Engineer: The site on this DUF6916 family protein from Oceanospirillales mixes acidic, basic and nonpolar side chains across strands and loops. How can a nanobody cover the greasy parts while satisfying the polar groups beside them?

The target sequence is: MDNLDKNLFTEIINQAVSVDLPDGSGAAELVITEVESCSLNGDEWESFCVCLQGEDNCHLPQGTYQVSHAIFGTQDIFLSPKSPTDYEIIINRKKA

The starting nanobody is: EVQLVESGGGLVQAGGSLRLSCVASGITIGLFAYAWYRQPPGNERDWVATITHIRTYYADSVKGRFTVSRDNAKNTLYLQMNSLEPEDTATYYCWDFFHQIWGQGTLVTVSS

Co-folded model of the target and the binder:
Amino acid sequence: MDNLDKNLFTEIINQAVSVDLPDGSGAAELVITEVESCSLNGDEWESFCVCLQGEDNCHLPQGTYQVSHAIFGTQDIFLSPKSPTDYEIIINRKKA
Amino acid sequence: EVQLVESGGGLVQAGGSLRLSCVASGITIGLFAYAWYRQPPGNERDWVATITHIRTYYADSVKGRFTVSRDNAKNTLYLQMNSLEPEDTATYYCWDFFHQIWGQGTLVTVSS
Repeated sequence: MDNLDKNLFTEIINQAVSVDLPDGSGAAELVITEVESCSLNGDEWESFCVCLQGEDNCHLPQGTYQVSHAIFGTQDIFLSPKSPTDYEIIINRKKA
Repeated sequence: EVQLVESGGGLVQAGGSLRLSCVASGITIGLFAYAWYRQPPGNERDWVATITHIRTYYADSVKGRFTVSRDNAKNTLYLQMNSLEPEDTATYYCWDFFHQIWGQGTLVTVSS
């Protein structure tokens, strides 16, 4: 489902999303801390960044994960580490 | 095979500058997130800076003094280090967050 929009993420700032660990050992909890426009914006495209914070021992590699929250269900989302415990999601979507 | 090779370390006086390089081979660096870490003598590796596709992030201790960048044409990551302090003395490593690969490191010694 590629219709994850900025307003959806903005509504859940300070809430946790569940990230399934690929080895089947459970899930990591990442808290959405910020949603902002990214530098890739253009007339035809919307680009935004979702910033997330994990626990101190959370060290997920960059990659695609099953991410779950009640507002959007389970989606395959590409996570990029910002630091040892913080992450970003970059969404690029064509404006309607 | 993916390899990361750091270079540019050396001895520098406090207040000086160095630019470190990390050359990647076996992959194109474009979309992957990379970090610089450093390991001071007798200590654990500490995160220094991250570059993602479009953004950069820094540890508080280096903000305003260090700049991470990339040159996709040369398949190389850089760490520009300015206003160096003796506390910056460490072996500096680059790290690929996607492939989970460390470089071998390059030693930086900052003398007072």

Analyst: Every structure and binding effect here is a model prediction, not an experimental finding. Numbering is sequential along each chain, with no antibody scheme.

The binder's CDR1 and CDR3 meet the target's Gln62 loop, with CDR3 also touching Pro81. CDR2 faces target Glu36, Cys49, Lys82, Glu88 and Ile90, while framework Trp47 rests on target Ser83 and Pro84. This design is the first baseline.

Engineer: With valine in place of Ile54 and arginine in place of Phe97, would the binder hold on more firmly?

Analyst: No, far less firmly, by prediction, and no reliable pose emerges. In the baseline, CDR2's Ile54 covers target Ile90, and CDR3's Phe97 lies against target Pro81 while pairing backbones with Gln62. Shortening one nonpolar side chain and charging the other may spoil both contacts.

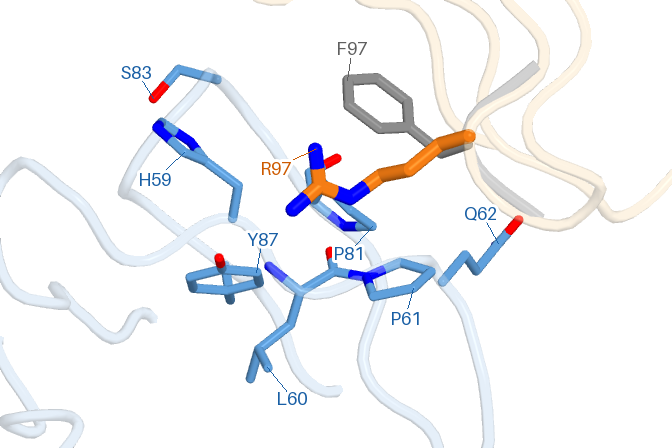
Arginine in place of Phe97, overlaid on the earlier pose near target Gln62 and Pro81, with the old side chain gray, the new orange and target residues blue. Throughout, dashed lines are the polar contacts of just the one model drawn; the text follows the consensus of the predictions, so the two can differ.

Engineer: How do arginine in place of Leu31 and leucine in place of Phe98 alter the interaction?

Analyst: The predicted interaction is greatly diminished, with no dependable placement. CDR1's Leu31 only grazes target Gln62, whereas CDR3's Phe98 lies over Gln62 and Gly63. Leucine may be a poor substitute for a flat ring there, though the arginine could also contribute.

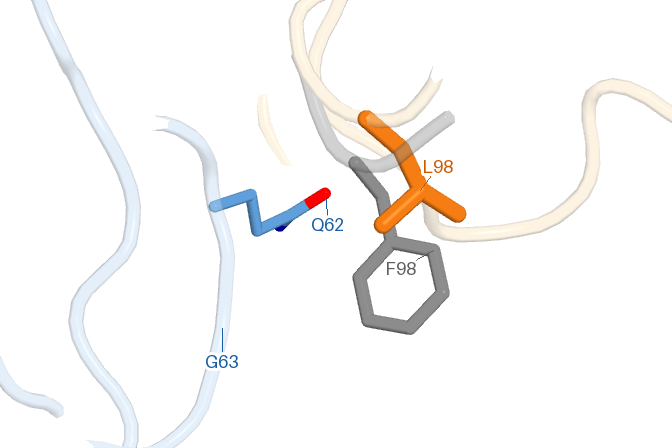
Leucine in place of Phe98, with target Gln62 and Gly63.

Engineer: Does a mutant with tyrosine in place of both Phe98 and Gln100 outperform the baseline?

Analyst: No, it is predicted to underperform. Tyr98 keeps target Gln62 but loses Gly63. Tyr100, also in CDR3, keeps the contact with target Pro61 and adds a hydrogen bond to the His59 backbone, while binder Arg55 gains a salt bridge to target Glu88. The added bonds apparently fail to compensate, and the contacts don't fully explain why.

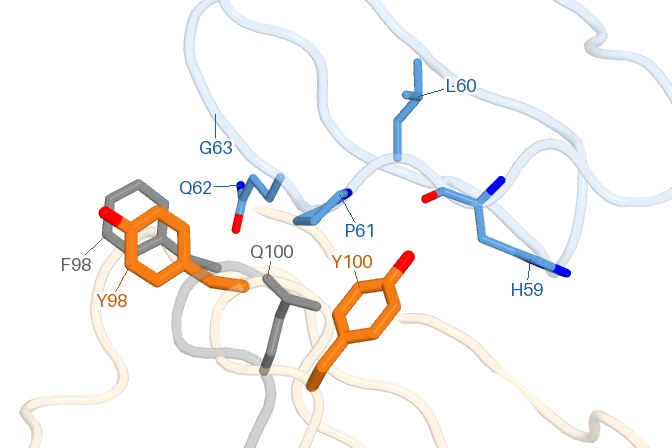
Tyrosine in place of Phe98 and Gln100, with target His59, Pro61, Gln62 and Gly63.

Engineer: What follows from glutamate in place of Phe32 and aspartate in place of Ile54?

Analyst: Decline, predicted to be steep, leaving the pose uncertain. CDR1's Phe32 hardly reaches target Gln62, so its role may lie in supporting its own loop. Aspartate gives up the nonpolar contact with target Ile90. Neither new charge can be blamed separately.

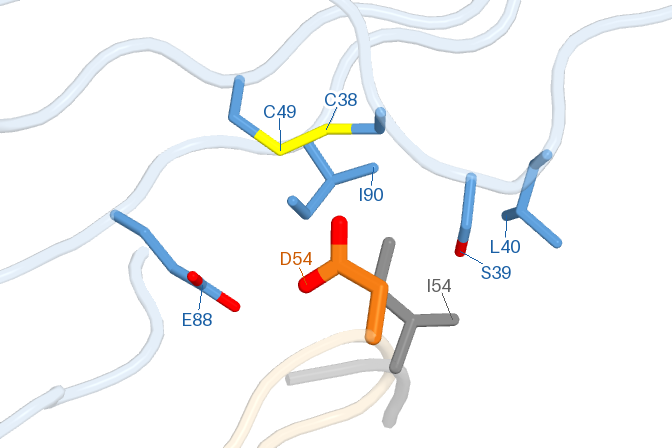
Aspartate in place of Ile54, overlaid on the earlier pose near target Cys49, Glu88 and Ile90.

Engineer: How do glycine in place of Ala33 and glutamate in place of Thr50 alter recognition?

Analyst: Predicted recognition worsens sharply, and no convincing complex forms. CDR1's Ala33 makes a backbone hydrogen bond to target Gln62, which glycine's flexibility might loosen. CDR2's Thr50 nestles against target Lys82 and hydrogen-bonds to its backbone, a short-range job that glutamate probably suits poorly despite its complementary charge.

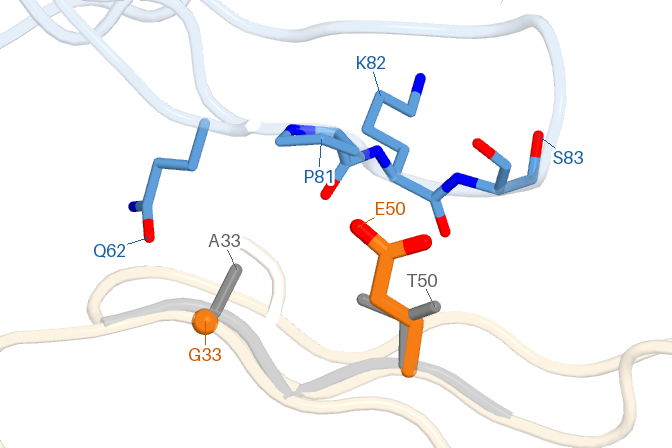
Glutamate in place of Thr50 and glycine in place of Ala33, overlaid on the earlier pose near target Gln62 and Lys82.

Engineer: Is binding gained or reduced with valine in place of His53 and phenylalanine in place of Tyr57?

Analyst: Heavily reduced, in the prediction, with no trustworthy pose. In CDR2, His53 has no lasting target contact, but Tyr57 leans on target Lys82 and Glu88 and hydrogen-bonds to the latter. Removing its hydroxyl plausibly leaves that carboxylate short of a partner.

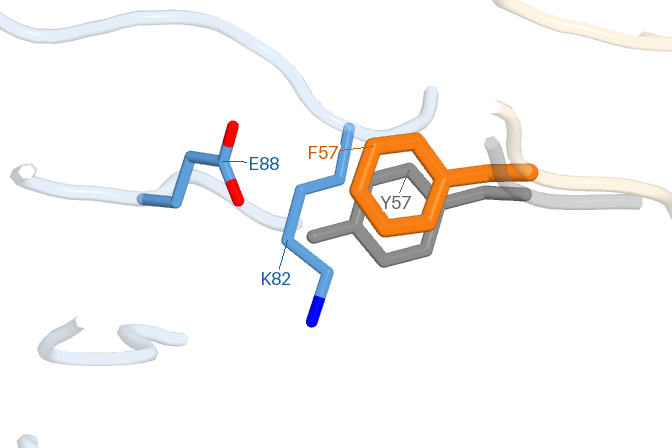
Phenylalanine in place of Tyr57, with target Lys82 and Glu88.

Engineer: Would serine in place of Ala33 and glutamine in place of Phe98 give a firmer hold?

Analyst: No, a much weaker one is expected, and the binder finds no settled position. Both original residues meet target Gln62, Ala33 through a backbone bond and Phe98 through packing. Polar replacements may disturb that fit, glutamine by removing the broad aromatic face.

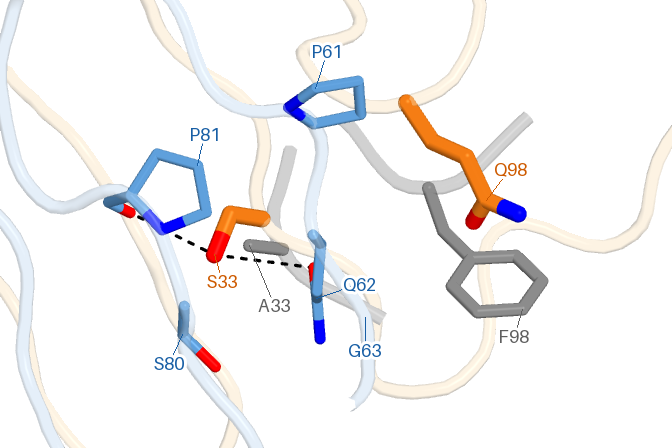
Serine in place of Ala33 and glutamine in place of Phe98, with target Gln62, Gly63 and Pro81.

Engineer: What do phenylalanine in place of Ala33 and methionine in place of Tyr57 do to the interaction?

Analyst: It is greatly diminished in the model, with no reliable pose. A ring may crowd the backbone bond to target Gln62, and methionine cannot supply tyrosine's hydrogen bond to target Glu88.

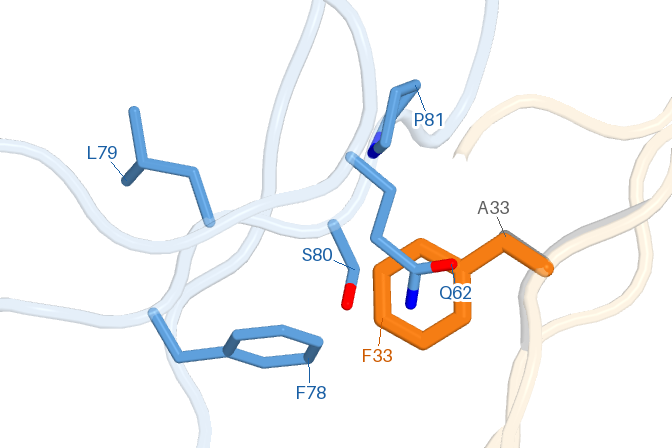
Phenylalanine in place of Ala33, overlaid on the earlier pose near target Gln62, Phe78 and Pro81.

Engineer: Does alanine in place of Gly30, with leucine in place of Phe97, beat the baseline?

Analyst: No, it is predicted to fall short. CDR1 position 30 has no persistent target contact either way, and Leu97 keeps both the backbone bond to target Gln62 and the packing against Pro81. The contacts don't explain the loss, although leucine may cover proline less well than a ring does.

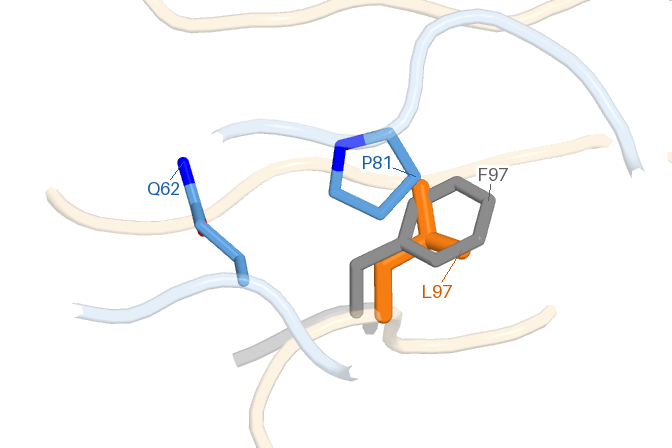
Leucine in place of Phe97, with target Gln62 and Pro81.

Engineer: What is the verdict on asparagine in place of Leu31 and isoleucine in place of Phe32?

Analyst: Improvement, as predicted, so both mutations enter the baseline. Position 31 goes from grazing target Gln62 to making a backbone hydrogen bond with it, while position 32 still only brushes it. Together they may settle CDR1 into a better shape.

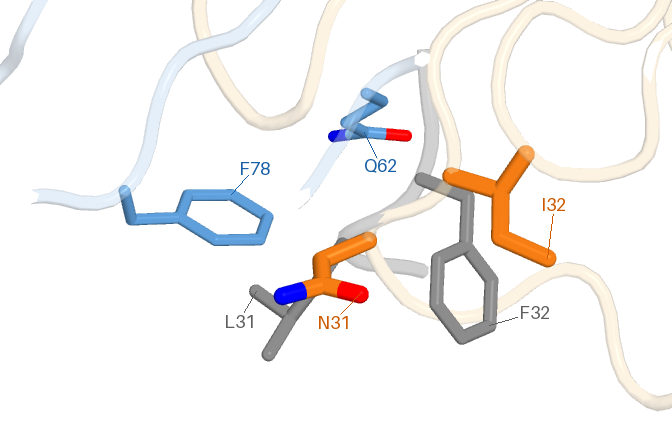
Asparagine in place of Leu31 and isoleucine in place of Phe32, with target Gln62 and Phe78.

Engineer: How does recognition change with tyrosine in place of Ile32 and alanine in place of Ile54?

Analyst: Modelled recognition worsens. Tyr32 remains marginal to target Gln62, and Ala54 scarcely reaches target Ile90. The mutant seems to surrender nonpolar packing without gaining anything in exchange.

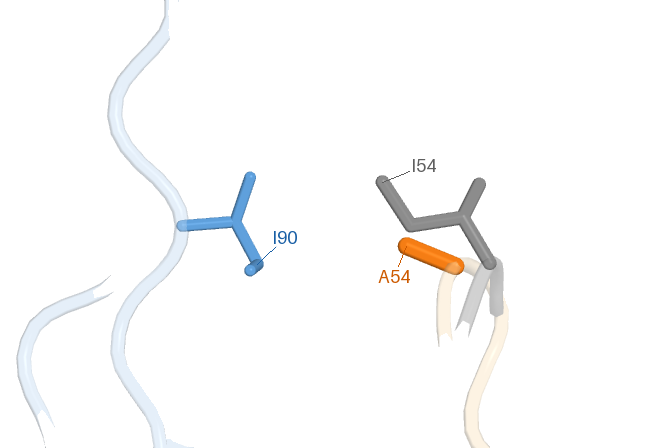
Alanine in place of Ile54, with target Ile90.

Engineer: Is binding gained or reduced with leucine in place of Asn31 and phenylalanine in place of Tyr57?

Analyst: Predicted binding is greatly reduced. Leu31 keeps the backbone bond to target Gln62, so that bond doesn't require asparagine. Phe57 keeps target Lys82 but loses Glu88, binder Thr52 loses Glu88 too, and binder Arg55 approaches the like-charged Lys82. The likely problem is the unravelling of the network around Glu88.

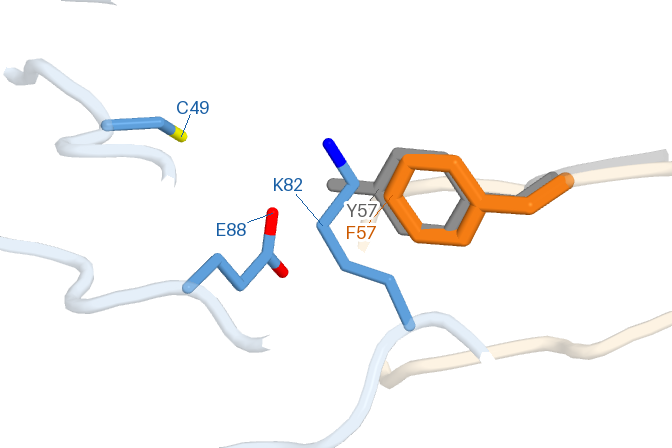
Phenylalanine in place of Tyr57, with target Cys49, Lys82 and Glu88.

Engineer: Would the binder grip more firmly with asparagine in place of Thr52 and glutamate in place of Ile54?

Analyst: Yes, a firmer grip is predicted, and this becomes the baseline. In CDR2, Asn52 hydrogen-bonds to target Ser80 and Glu88, where threonine reaches only Glu88. Glu54 makes no lasting contact, but binder Arg55 leaves target Glu36 and Cys49 to lie against Glu88 and Ile90. The amide's wider bonding may help, and arginine seems to take over isoleucine's packing.

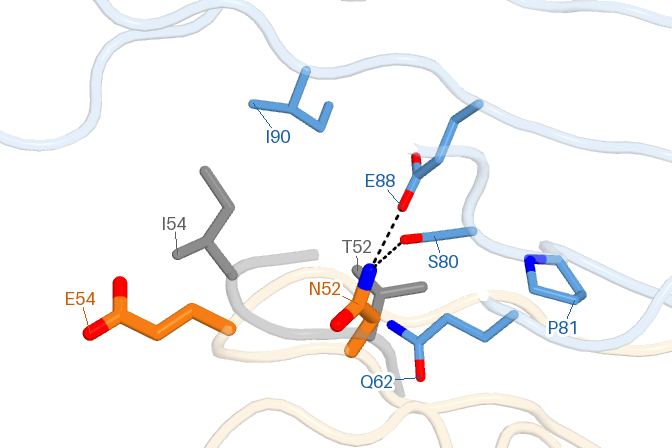
Asparagine in place of Thr52 and glutamate in place of Ile54, with target Ser80, Glu88 and Ile90.

Engineer: How do leucine in place of Asn31 and serine in place of Phe98 affect the interaction?

Analyst: The computed interaction is severely diminished. Leu31 again keeps its backbone bond, but Ser98 only skims target Pro61 and Gln62. Binder Asn52 trades target Ser80 for the Pro81 backbone, and Ala33 also meets Pro81. Binder Arg55 returns to target Glu36, giving up its packing against Glu88 and Ile90. Losing the ring may let the whole interface shift.

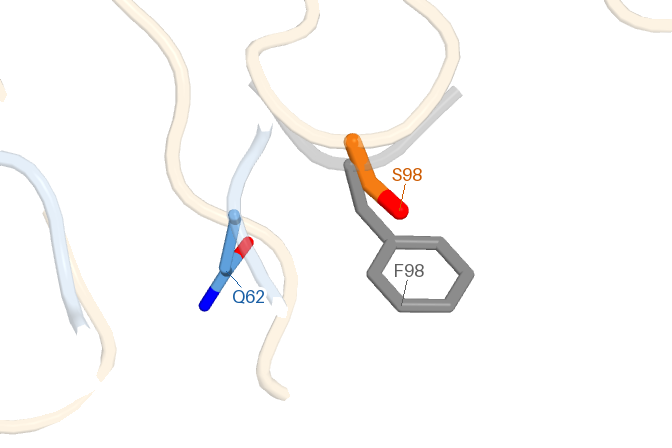
Serine in place of Phe98, with target Gln62.

Engineer: Does the mutant with glycine in place of Arg55 and valine in place of Phe97 outperform the baseline?

Analyst: No, it is predicted to do far worse, without a credible pose. Glycine removes CDR2's salt bridge to target Glu88 and its cover over Ile90, and valine offers target Pro81 much less surface. Either loss could be costly.

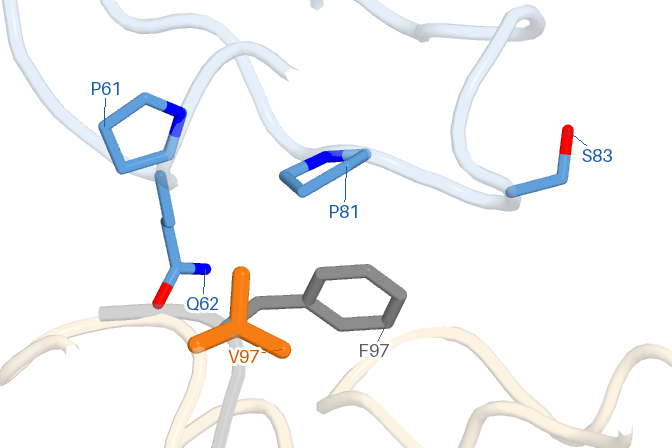
Valine in place of Phe97, with target Gln62 and Pro81.

Engineer: What comes of glutamine in place of Asn52 and isoleucine in place of Phe97?

Analyst: Decline, and a large one by prediction, with the placement unresolved. Glutamine's extra methylene may carry the amide past target Ser80 and Glu88. Isoleucine is nonpolar but lacks the flat face that Phe97 presents to target Pro81.

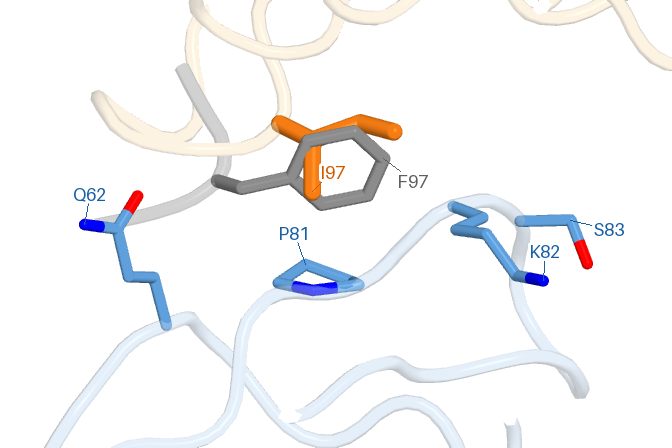
Isoleucine in place of Phe97, with target Gln62 and Pro81.

Engineer: What happens to recognition with phenylalanine in place of Tyr34 and serine in place of Tyr57?

Analyst: Predicted recognition improves, and both mutations join the baseline. CDR1 position 34 has no stable target contact before or after. Ser57 lets go of target Glu88 and just brushes Lys82. Binder Arg55 now also reaches target Glu36 and Cys49, despite sitting near Lys82. Perhaps serine frees room for arginine while Asn52 satisfies Glu88, though Phe34 may contribute indirectly.

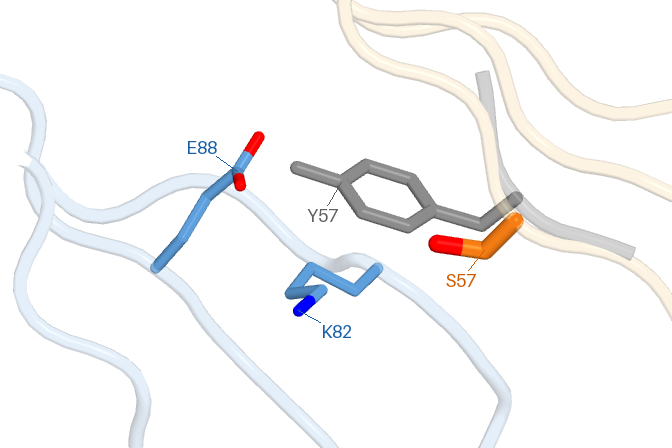
Serine in place of Tyr57, with target Lys82 and Glu88.

Engineer: Do valine in place of Ile32 and leucine in place of Ser57 gain or reduce binding?

Analyst: They are predicted to reduce it drastically, leaving no dependable pose. Both original residues are peripheral, Ile32 to target Gln62 and Ser57 to target Lys82, so lost contacts explain little. Leucine, like phenylalanine and methionine before it, may be too nonpolar for this charged patch.

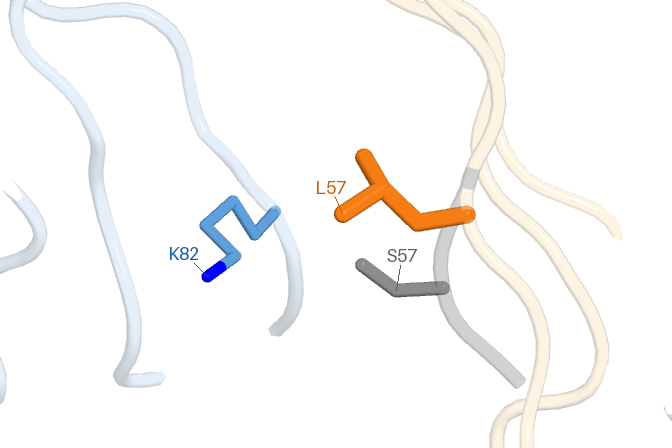
Leucine in place of Ser57, with target Lys82.

Engineer: Would histidine in place of Ala33 and proline in place of Phe98 make the hold firmer?

Analyst: No, the expected hold is far weaker, and no convincing complex emerges. Histidine may crowd the backbone bond to target Gln62. Proline removes the aromatic cover over target Gln62 and Gly63 and could bend CDR3.

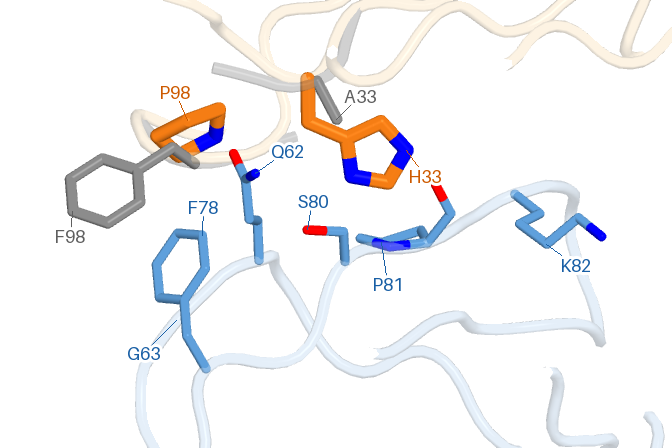
Proline in place of Phe98 and histidine in place of Ala33, overlaid on the earlier pose near target Gln62, Gly63 and Pro81.

Engineer: Which design comes out best overall?

Analyst: The one carrying Asn31, Ile32, Phe34, Asn52, Glu54 and Ser57. It is predicted to bind far better than the starting nanobody, and its interface is modelled with confidence.

Its sequence is: EVQLVESGGGLVQAGGSLRLSCVASGITIGNIAFAWYRQPPGNERDWVATINHERTSYADSVKGRFTVSRDNAKNTLYLQMNSLEPEDTATYYCWDFFHQIWGQGTLVTVSS

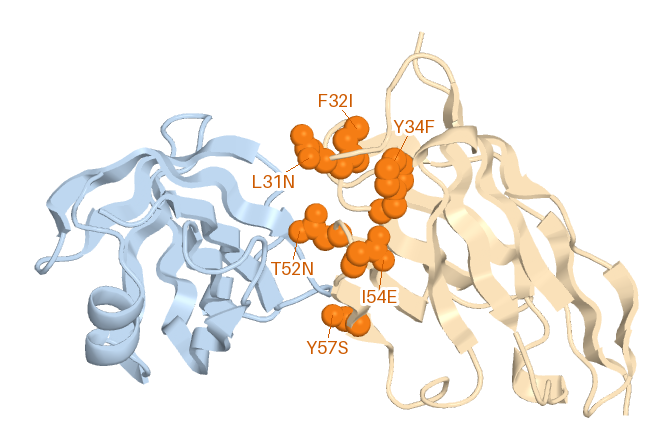
The final complex, with the target pale blue, the binder pale orange and side chains that differ from the start as orange spheres.

Engineer: So what does this target want from a binder?

Analyst: The predictions favor surrounding target Gln62 with backbone hydrogen bonds from binder positions 31, 33 and 97, with alanine kept at 33. They favor phenylalanine at 97 against target Pro81 and at 98 over Gln62 and Gly63. Binder Gln100 against target Pro61, Trp47 against Ser83 and Pro84, and Thr50 against Lys82 complete that surface.

On the strands, they favor a short amide at binder position 52 bridging target Ser80 and Glu88, and arginine at 55 pairing with Glu36 and Glu88 while covering Cys49 and Ile90. With that arrangement, position 54 needn't be nonpolar and 57 can be small and polar.

They disfavor replacing either CDR3 phenylalanine, changing Ala33, or putting a wholly nonpolar side chain at 57. Because the mutations come in pairs, each of these single-position preferences remains an inference.